A glutamate on a strand of the target, a bacterial IPT/TIG domain-containing protein, places a negative charge beside a patch of leucine and phenylalanine side chains. Loops rich in proline and polar residues complete the site, and the binder facing it is a 113-residue nanobody. All structures and binding effects described here are computed predictions, not measurements.

Target sequence: MRKLAATIVIMLIASCGGSGLDPYPNDVPTHSPPLITRIDPESASPGDTVTIYGLGYSIIPAYNLVTFGSVSAVADSYDFLDPGSDGEFEILTVVIPDDVEAGINPVMVTVHRITSNDDVSIDIIP

Starting nanobody: EVQLVESGGGVVQPGGSLRLSCVASRIIVGLYIMAWYRQTPGNQRDWLATILSDGRTYYADSVKGRFTVSRDNAKNTVYLQMNSLRPEDTALYYCRDLNNNYWGQGTLVTVSS

A model of the two together, with the target as the first chain:
Amino acid sequence: MRKLAATIVIMLIASCGGSGLDPYPNDVPTHSPPLITRIDPESASPGDTVTIYGLGYSIIPAYNLVTFGSVSAVADSYDFLDPGSDGEFEILTVVIPDDVEAGINPVMVTVHRITSNDDVSIDIIP
Amino acid sequence: EVQLVESGGGVVQPGGSLRLSCVASRIIVGLYIMAWYRQTPGNQRDWLATILSDGRTYYADSVKGRFTVSRDNAKNTVYLQMNSLRPEDTALYYCRDLNNNYWGQGTLVTVSS
């Protein structure tokens, strides 16, 4: 059973690629909360693209809902990095929505209704 | 309260192998991002390996190819298989729940002839 579960996870893309909206196969019933470690740049304006570093994102960009304060957008891209200094192996890029309020905004990522930490912020410049 | 208890440390000769275990209580390890770190005296903890709930794994360059992280959900346990051990692998090894930022107490690995 356990080695079969690992094998099924290895074949994740092949077995669950049907819908394109769910990166996890049906035989993985839960997902860890995503973890955001940092955002680059740390200040930006609406319309700018930012990079969100971390772990546990969906490999399908549109499954990653990025929330800036109270305003949300889906990620534009997902990529996988070589080992980061503190376990930051995944990135998302996203365009900051026009409606985000100026000032310090917490940033969160939600994947399959599970929301990340909220202790990483971006300073939004009008 | 979450408890992570590492075990399996010991004294081993260079080139040897050890398997560390991290048994969790009050969390289900399969729901969280779990990682292994190590620390030598006077230094910060160094990240070694991470395993996600969906089975994705990541490794530091210093251990890639020698160490393997795995999980047994039925035993609520995360493992670190360490092969081809070197004297510089001597350290206190920690398990960590990255989502909840909880650490175990550590298990000592000594690699010496």
């Amino acid at each position: 059973m356990r080695k079969l579960a690992a094998t099924i996870v290895i074949m994740l893309i092949a077995s669950c690629g049907g819908s394109g909206l769910d990166p996890y196969p049906n035989d993985v019933p839960t997902h860890s909360p995503p973890l955001i470690t940092r955002i680059d740049p740390e200040s930006a304006s609406p319309g700018d693209t930012v990079t969100i570093y971390g772990l546990g994102y969906s490999i399908i960009p549109a499954y990653n809902l990025v929330t800036f304060g109270s305003v949300s957008a889906v990620a534009d891209s997902y990529d996988f990095l070589d080992p980061g200094s503190d376990g930051e192996f995944e990135i998302l890029t996203v365009v900051i929505p026009d409606d985000v309020e100026a000032g310090i905004n917490p940033v969160m990522v939600t994947v399959h209704r599970i929301t990340s930490n909220d202790d990483v912020s971006i300073d939004i410049i009008p | 309260e979450v408890q992570l208890v590492e075990s399996g440390g010991g004294v081993v000769q260079p080139g040897g192998s050890l398997r560390l275990s991290c048994v969790a209580s009050r969390i289900i390890v399969g729901l969280y991002i779990m990682a292994w770190y190590r620390q030598t005296p006077g230094n910060q903890r160094d990240w070694l390996a991470t395993i996600l709930s969906d089975g994705r794994t990541y490794y530091a360059d210093s251990v890639k190819g020698r160490f393997t992280v795995s999980r047994d959900n039925a035993k609520n346990t995360v493992y670190l298989q360490m092969n081809s051990l070197r004297p510089e692998d001597t350290a206190l090894y920690y398990c960590r729940d990255l989502n909840n930022n909880y650490w175990g107490q550590g298990t000592l690995v000594t690699v010496s002839s």

Numbering runs sequentially along each chain and follows no antibody scheme. In the starting model the glutamate, target E90, forms a salt bridge with binder R56 and a hydrogen bond with binder Y58, both in CDR2. Binder I33, W47 and Y58 cover the hydrophobic patch of target L55, F80 and F89. Binder Y32, S53 and N99 hold a target loop at S32 and P33. This design is the first running best.

## Mutant 1: L31F+L98K

Versus the running best, L31F+L98K is predicted to bind better. Both binder leucines only graze the target. In CDR1, F31 now rests on target P29. In CDR3, K98 lies against target L35 and hydrogen-bonds to the backbone of target D86, which also gains a salt bridge from binder R96. Lysine's hydrocarbon stem and charged tip plausibly suit this mixed surface, although neither mutation is tested alone. Both are carried forward.

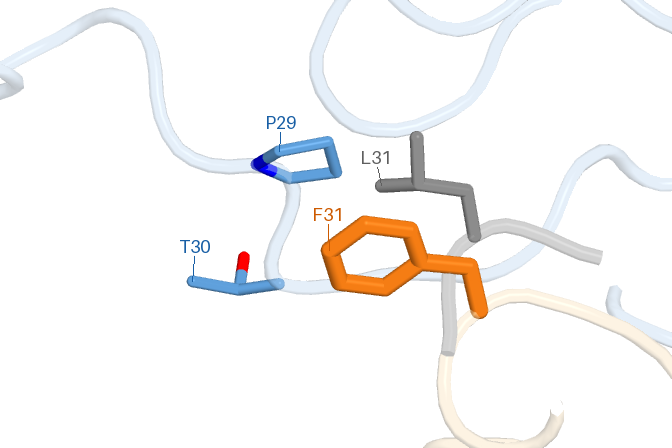
L31F near target P29 and T30, with the old side chain gray, the new one orange and target residues blue. These views use one predicted model apiece and draw its polar contacts as dashes; the text goes by what most predictions agree on, which may be fewer bonds.

## Mutant 2: R56L

The binder receives R56L, and the predicted outcome is a steep decline in binding. Besides pairing with target E90, R56 hydrogen-bonds to target Y78 and the Y57 backbone. Leucine can supply neither the charge nor the hydrogen bonds, which probably explains why the mutant has no reliable docked position. R56 stays.

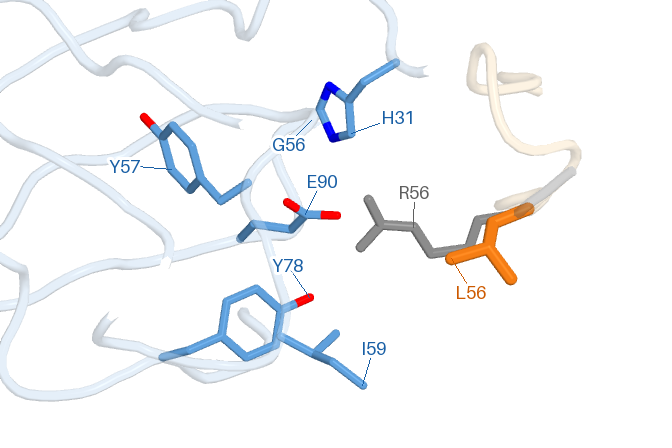
R56L laid onto the earlier pose, near target Y57, Y78 and E90.

## Mutant 3: I33W

As a result of I33W, predicted affinity decreases sharply. I33 in CDR1 meets target L55, one aliphatic side chain against another. With tryptophan the complex cannot be modelled with confidence, suggesting that this contact depends on shape as well as hydrophobicity. The mutation is dropped.

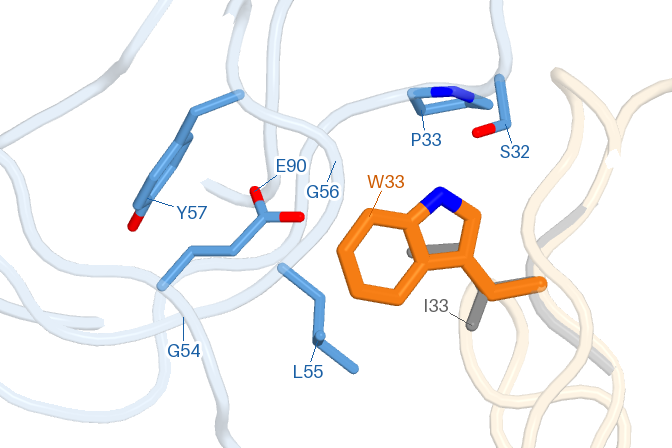
I33W laid onto the earlier pose, near target P33, L55 and G56.

## Mutant 4: S53T+Y59H

Following S53T+Y59H, the complex is predicted to be far less stable. In CDR2, S53 hydrogen-bonds to both the backbone and side chain of target S32, whereas Y59 only brushes target P83 and F89. No dependable binding mode emerges. Threonine keeps a hydroxyl, but its branch may crowd the loop; histidine could also be responsible. Neither is kept.

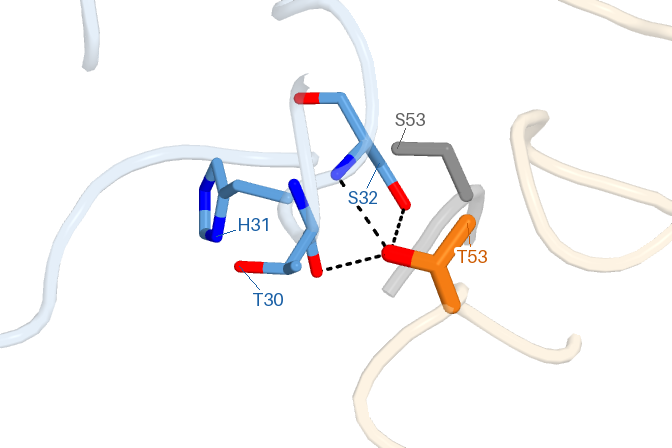
S53T beside target T30, H31 and S32.

## Mutant 5: L52S

L52S is classed as strongly affinity-reducing in the prediction. L52 in CDR2 makes only glancing contact with target G56 and E90, so its contacts do not explain why the serine mutant fails to dock convincingly. Leucine may help shape the binder's loop, and it remains.

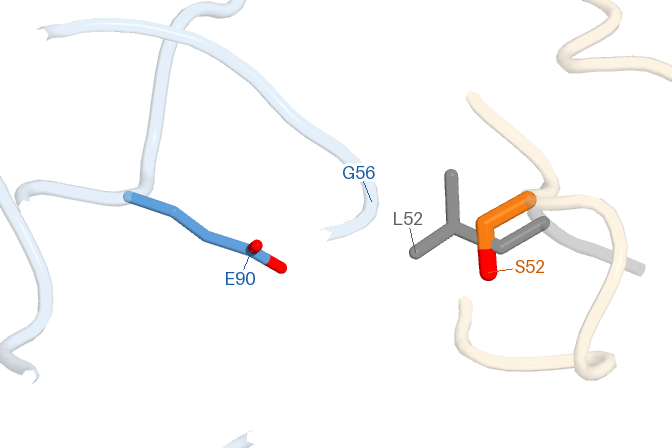
L52S laid onto the earlier pose, near target G56 and E90.

## Mutant 6: S53Y+Y59F

Versus the running best, S53Y+Y59F is expected to bind far worse. Its placement on the target is uncertain. Tyrosine carries its hydroxyl much farther out than serine, probably too far to preserve the bonds to target S32, while F59 removes a hydroxyl from a marginal contact. Both discarded CDR2 pairs fit a need for serine at binder position 53, but both also alter position 59.

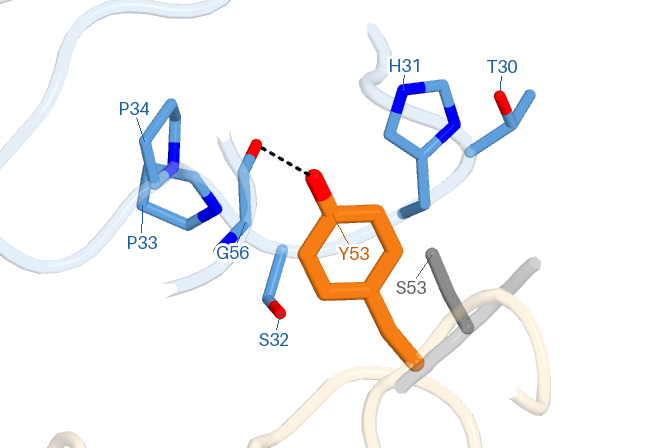
S53Y beside target H31, S32 and P33.

## Mutant 7: Y58G

The change is Y58G, and the computed outcome is an improvement in binding. Y58 packs against target L55, F80 and F89 and hydrogen-bonds to E90, whereas glycine scarcely reaches F89. That target ring changes partners, losing binder W47 and gaining binder L52. Removing the tyrosine may let CDR2 settle differently over the patch, so a side chain with many contacts can still be dispensable. G58 joins the running best.

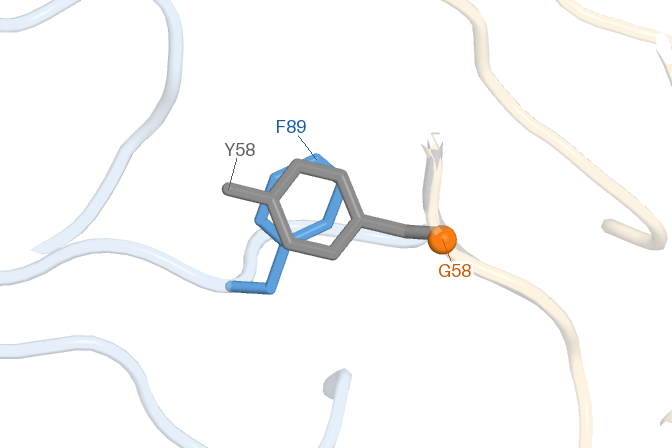
Y58G near target F89, with the old binder laid onto the new pose.

## Mutant 8: R96W+N99R

As a result of R96W+N99R, modelled affinity falls greatly. In CDR3, R96 forms the salt bridge to target D86, and N99 sits against target P33 while hydrogen-bonding to its backbone. Tryptophan lacks the charge, and arginine may be too long for the backbone bond. Either could account for the lack of a credible complex, and the pair is rejected.

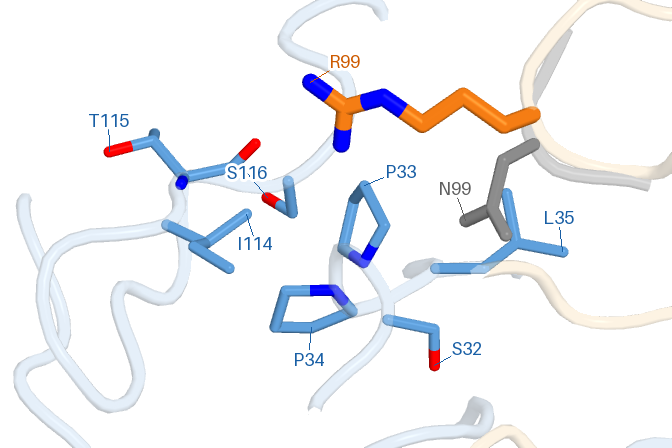
N99R laid onto the earlier pose, near target P33, P34 and L35.

## Mutant 9: G55S+R96P

Following G55S+R96P, the modelled complex is much less stable. Binder G55 has no persistent target contact, though its flexibility may serve CDR2. Proline at 96 removes the charge that pairs with target D86 and may distort CDR3. The binding geometry becomes uncertain, the two effects cannot be separated, and the running best stands.

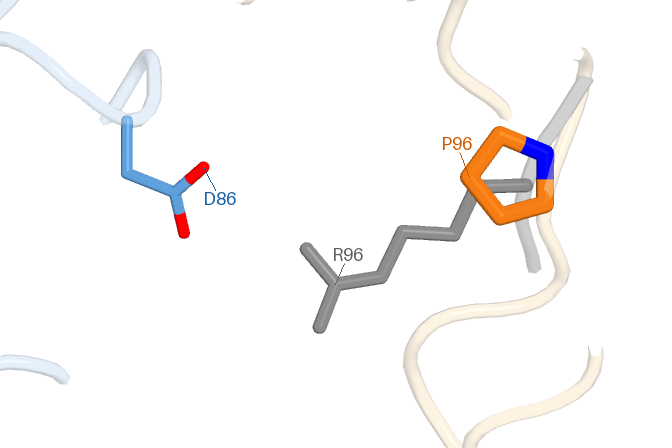
R96P laid onto the earlier pose, near target D86.

## Mutant 10: Y32L

The prediction marks Y32L as roughly affinity-neutral. Y32 in CDR1 leans on target P33, while leucine only skims target S32. The aromatic contact therefore seems to contribute little on balance. With no clear gain, the running best keeps tyrosine.

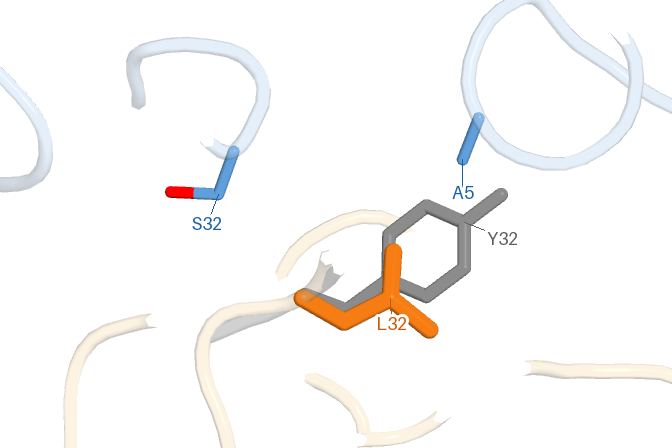
Y32L near target A5 and S32, with the old binder laid onto the new pose.

## Mutant 11: I33V

Versus the running best, I33V is predicted to bind much worse. Valine is only one carbon smaller, yet it may fall short of target L55, and no well-defined complex results. Since both a larger and a smaller hydrophobic residue fare poorly, isoleucine appears to be a close fit. It is retained.

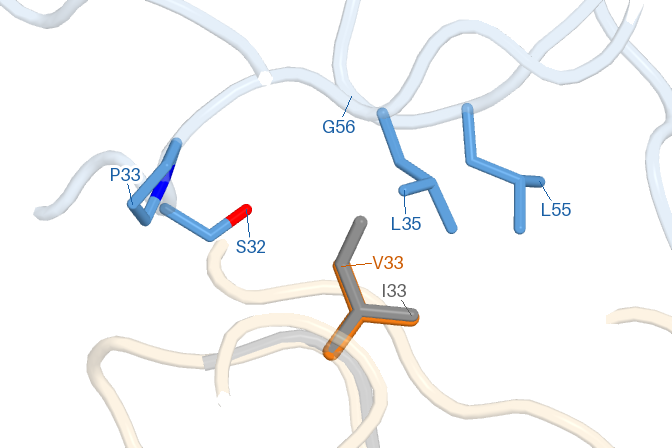
I33V laid onto the earlier pose, near target P33, L35 and L55.

## Mutant 12: T50S

T50S is introduced, and the expected outcome is a large decline in binding. In the running best, T50 of CDR2 presses against target F89. Serine keeps the hydroxyl but gives no trustworthy docking, which points to the methyl group as the useful partner for the ring. T50 stays.

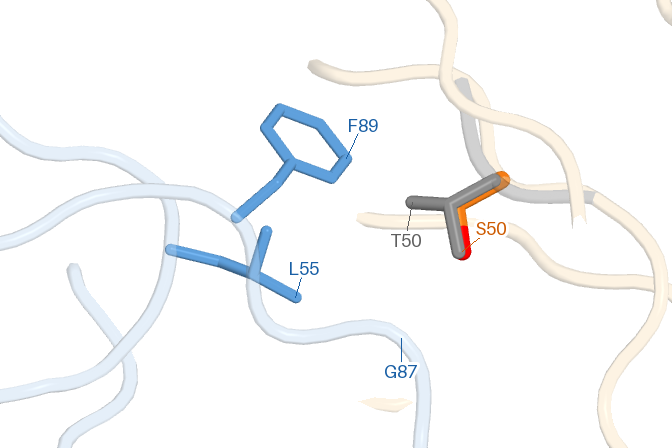
T50S laid onto the earlier pose, near target L55, G87 and F89.

## Mutant 13: F31W+L52Y

As a result of F31W+L52Y, computed affinity drops steeply. In the current model binder F31 only grazes target H31, S32 and P33, but binder L52 nestles against target L55 and F89. The mutant cannot be placed reliably and is set aside. Tyrosine may fit the leucine's space poorly, although the added bulk at 31 could contribute.

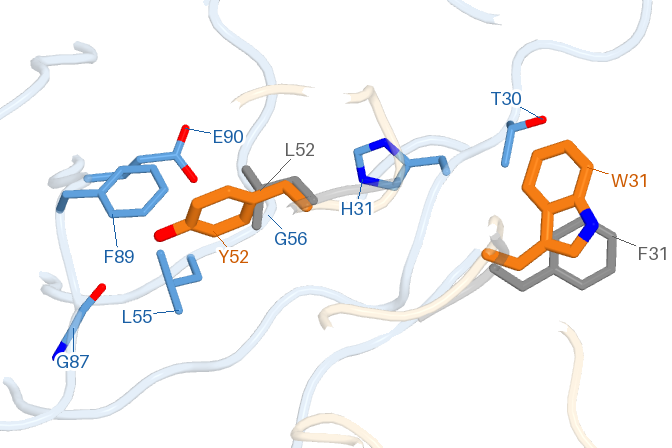
F31W+L52Y laid onto the earlier pose, near target T30, H31, L55 and F89.

## Mutant 14: G30Y+L52F

Following G30Y+L52F, the complex is expected to be far less stable. G30 in CDR1 has no lasting target contact, and tyrosine there may disturb the loop. Phenylalanine at 52 stays hydrophobic but offers target L55 and F89 a flat ring in place of a branched chain. Either change could explain the poorly defined docking, and neither is adopted.

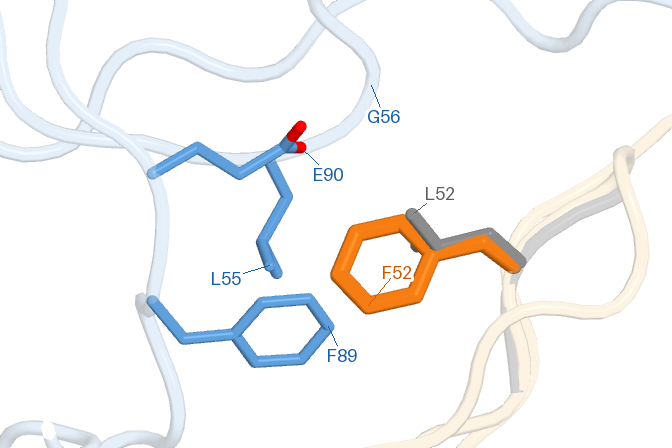
L52F laid onto the earlier pose, near target L55 and F89.

## Mutant 15: I28D

I28D is classed as affinity-enhancing in the prediction. Neither residue at this CDR1 position makes sustained contact with the target, so direct contacts do not explain the gain. Elsewhere, binder F31 gains packing against target H31, and binder S53 loses its packing against target S32. Aspartate may act indirectly by shifting CDR1, and it is carried forward.

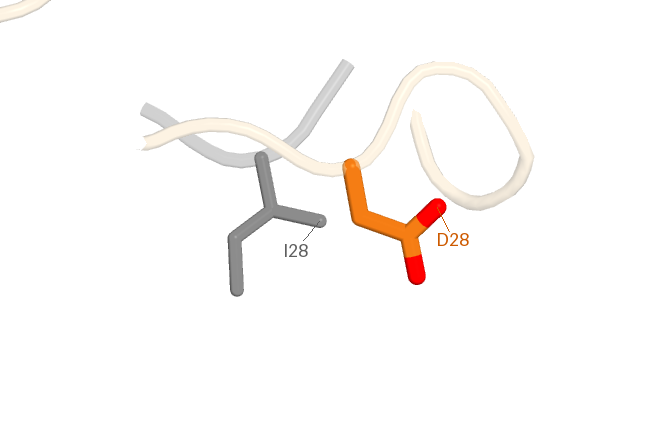
I28D, with no target residue close enough to be drawn.

## Mutant 16: N99M

Versus the running best, N99M is computed to bind far worse. Methionine could in principle still lie against target P33, but its side chain cannot donate a hydrogen bond to that residue's backbone carbonyl. The absence of a convincing complex suggests that the amide matters, and N99 remains.

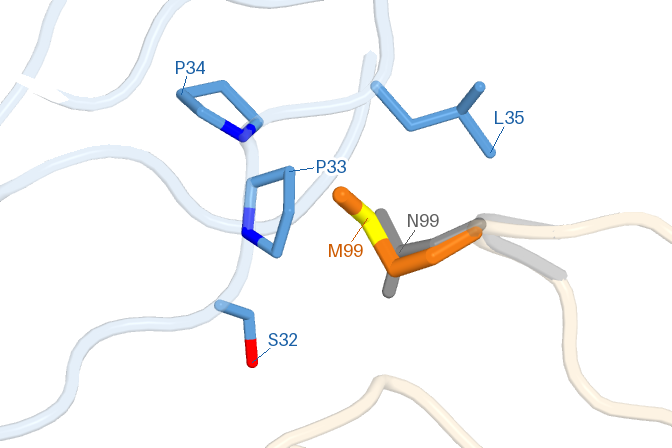
N99M laid onto the earlier pose, near target S32, P33, P34 and L35.

## Mutant 17: L52N+R96L

The binder takes L52N+R96L, and the predicted outcome is a severe decline in binding. Asparagine puts a polar amide where leucine meets target L55 and F89, while leucine at 96 cannot pair with target D86. Either mismatch could leave the binder without a clear docked position. Both mutations are discarded.

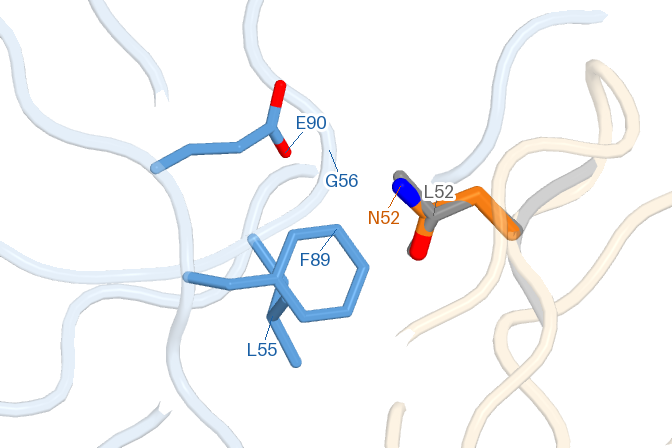
L52N laid onto the earlier pose, near target L55, F89 and E90.

## Mutant 18: F31L+Y32L

As a result of F31L+Y32L, predicted affinity increases. By now binder F31 contacts target T30, H31, P33 and I114; the restored leucine lies along P29, T30 and H31. Binder L32 gives up the tyrosine's contact with target P33 and only brushes S32, while binder S53 gains packing against target H31 and S32. Smaller CDR1 side chains may let this target loop approach CDR2. Y32L alone is about neutral in an earlier background, so the gain could reflect F31L, the combination or the changed context. Both are kept.

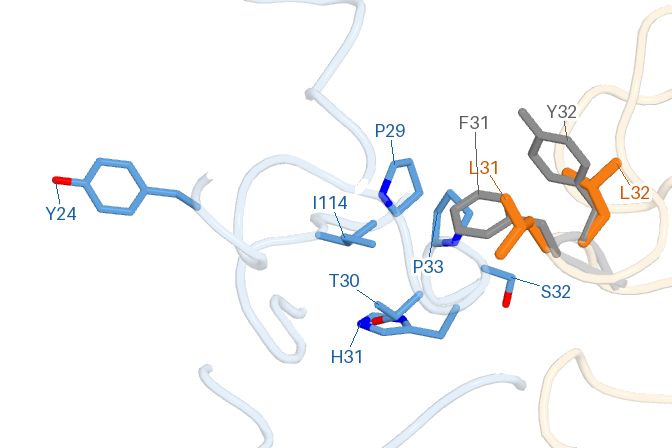
F31L+Y32L beside target P29, T30, H31, S32, P33 and I114.

## The resulting design

Mutant 18 is the best design overall. It differs from the start by I28D+Y32L+Y58G+L98K and is predicted to bind far better, with a confidently modelled interface.

Final sequence: EVQLVESGGGVVQPGGSLRLSCVASRIDVGLLIMAWYRQTPGNQRDWLATILSDGRTGYADSVKGRFTVSRDNAKNTVYLQMNSLRPEDTALYYCRDKNNNYWGQGTLVTVSS

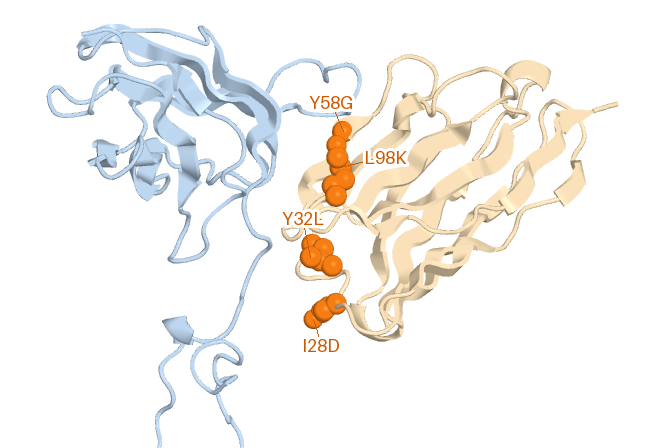
The whole final complex, with the target pale blue, the binder pale orange and side chains that differ from the start as orange spheres.

## What the target asks of a binder

The predictions favor positive charge opposite the site's acidic residues. Binder R56 pairs with target E90, while binder R96 and K98 pair with target D86, which also accepts a hydrogen bond from framework Y37. Framework W47 rests on the same target loop.

Over target L55 and F89, they favor medium-sized branched side chains: I33, T50 and L52, with glycine preferred to tyrosine at binder position 58. Along the target loop from P29 to P33, they favor the compact hydrogen-bonding residues S53 and N99, accompanied by leucines at binder positions 31 and 32. Away from direct contact, aspartate is preferred to isoleucine at binder position 28.

The clearest changes to avoid in the binder are resizing I33, trimming T50 or L52 to serine, and replacing R56 or N99 with a hydrophobic residue. Enlarging S53, placing an aromatic ring at 52 and removing the charge at 96 are also disfavored in the predictions, though that evidence comes only from double mutants.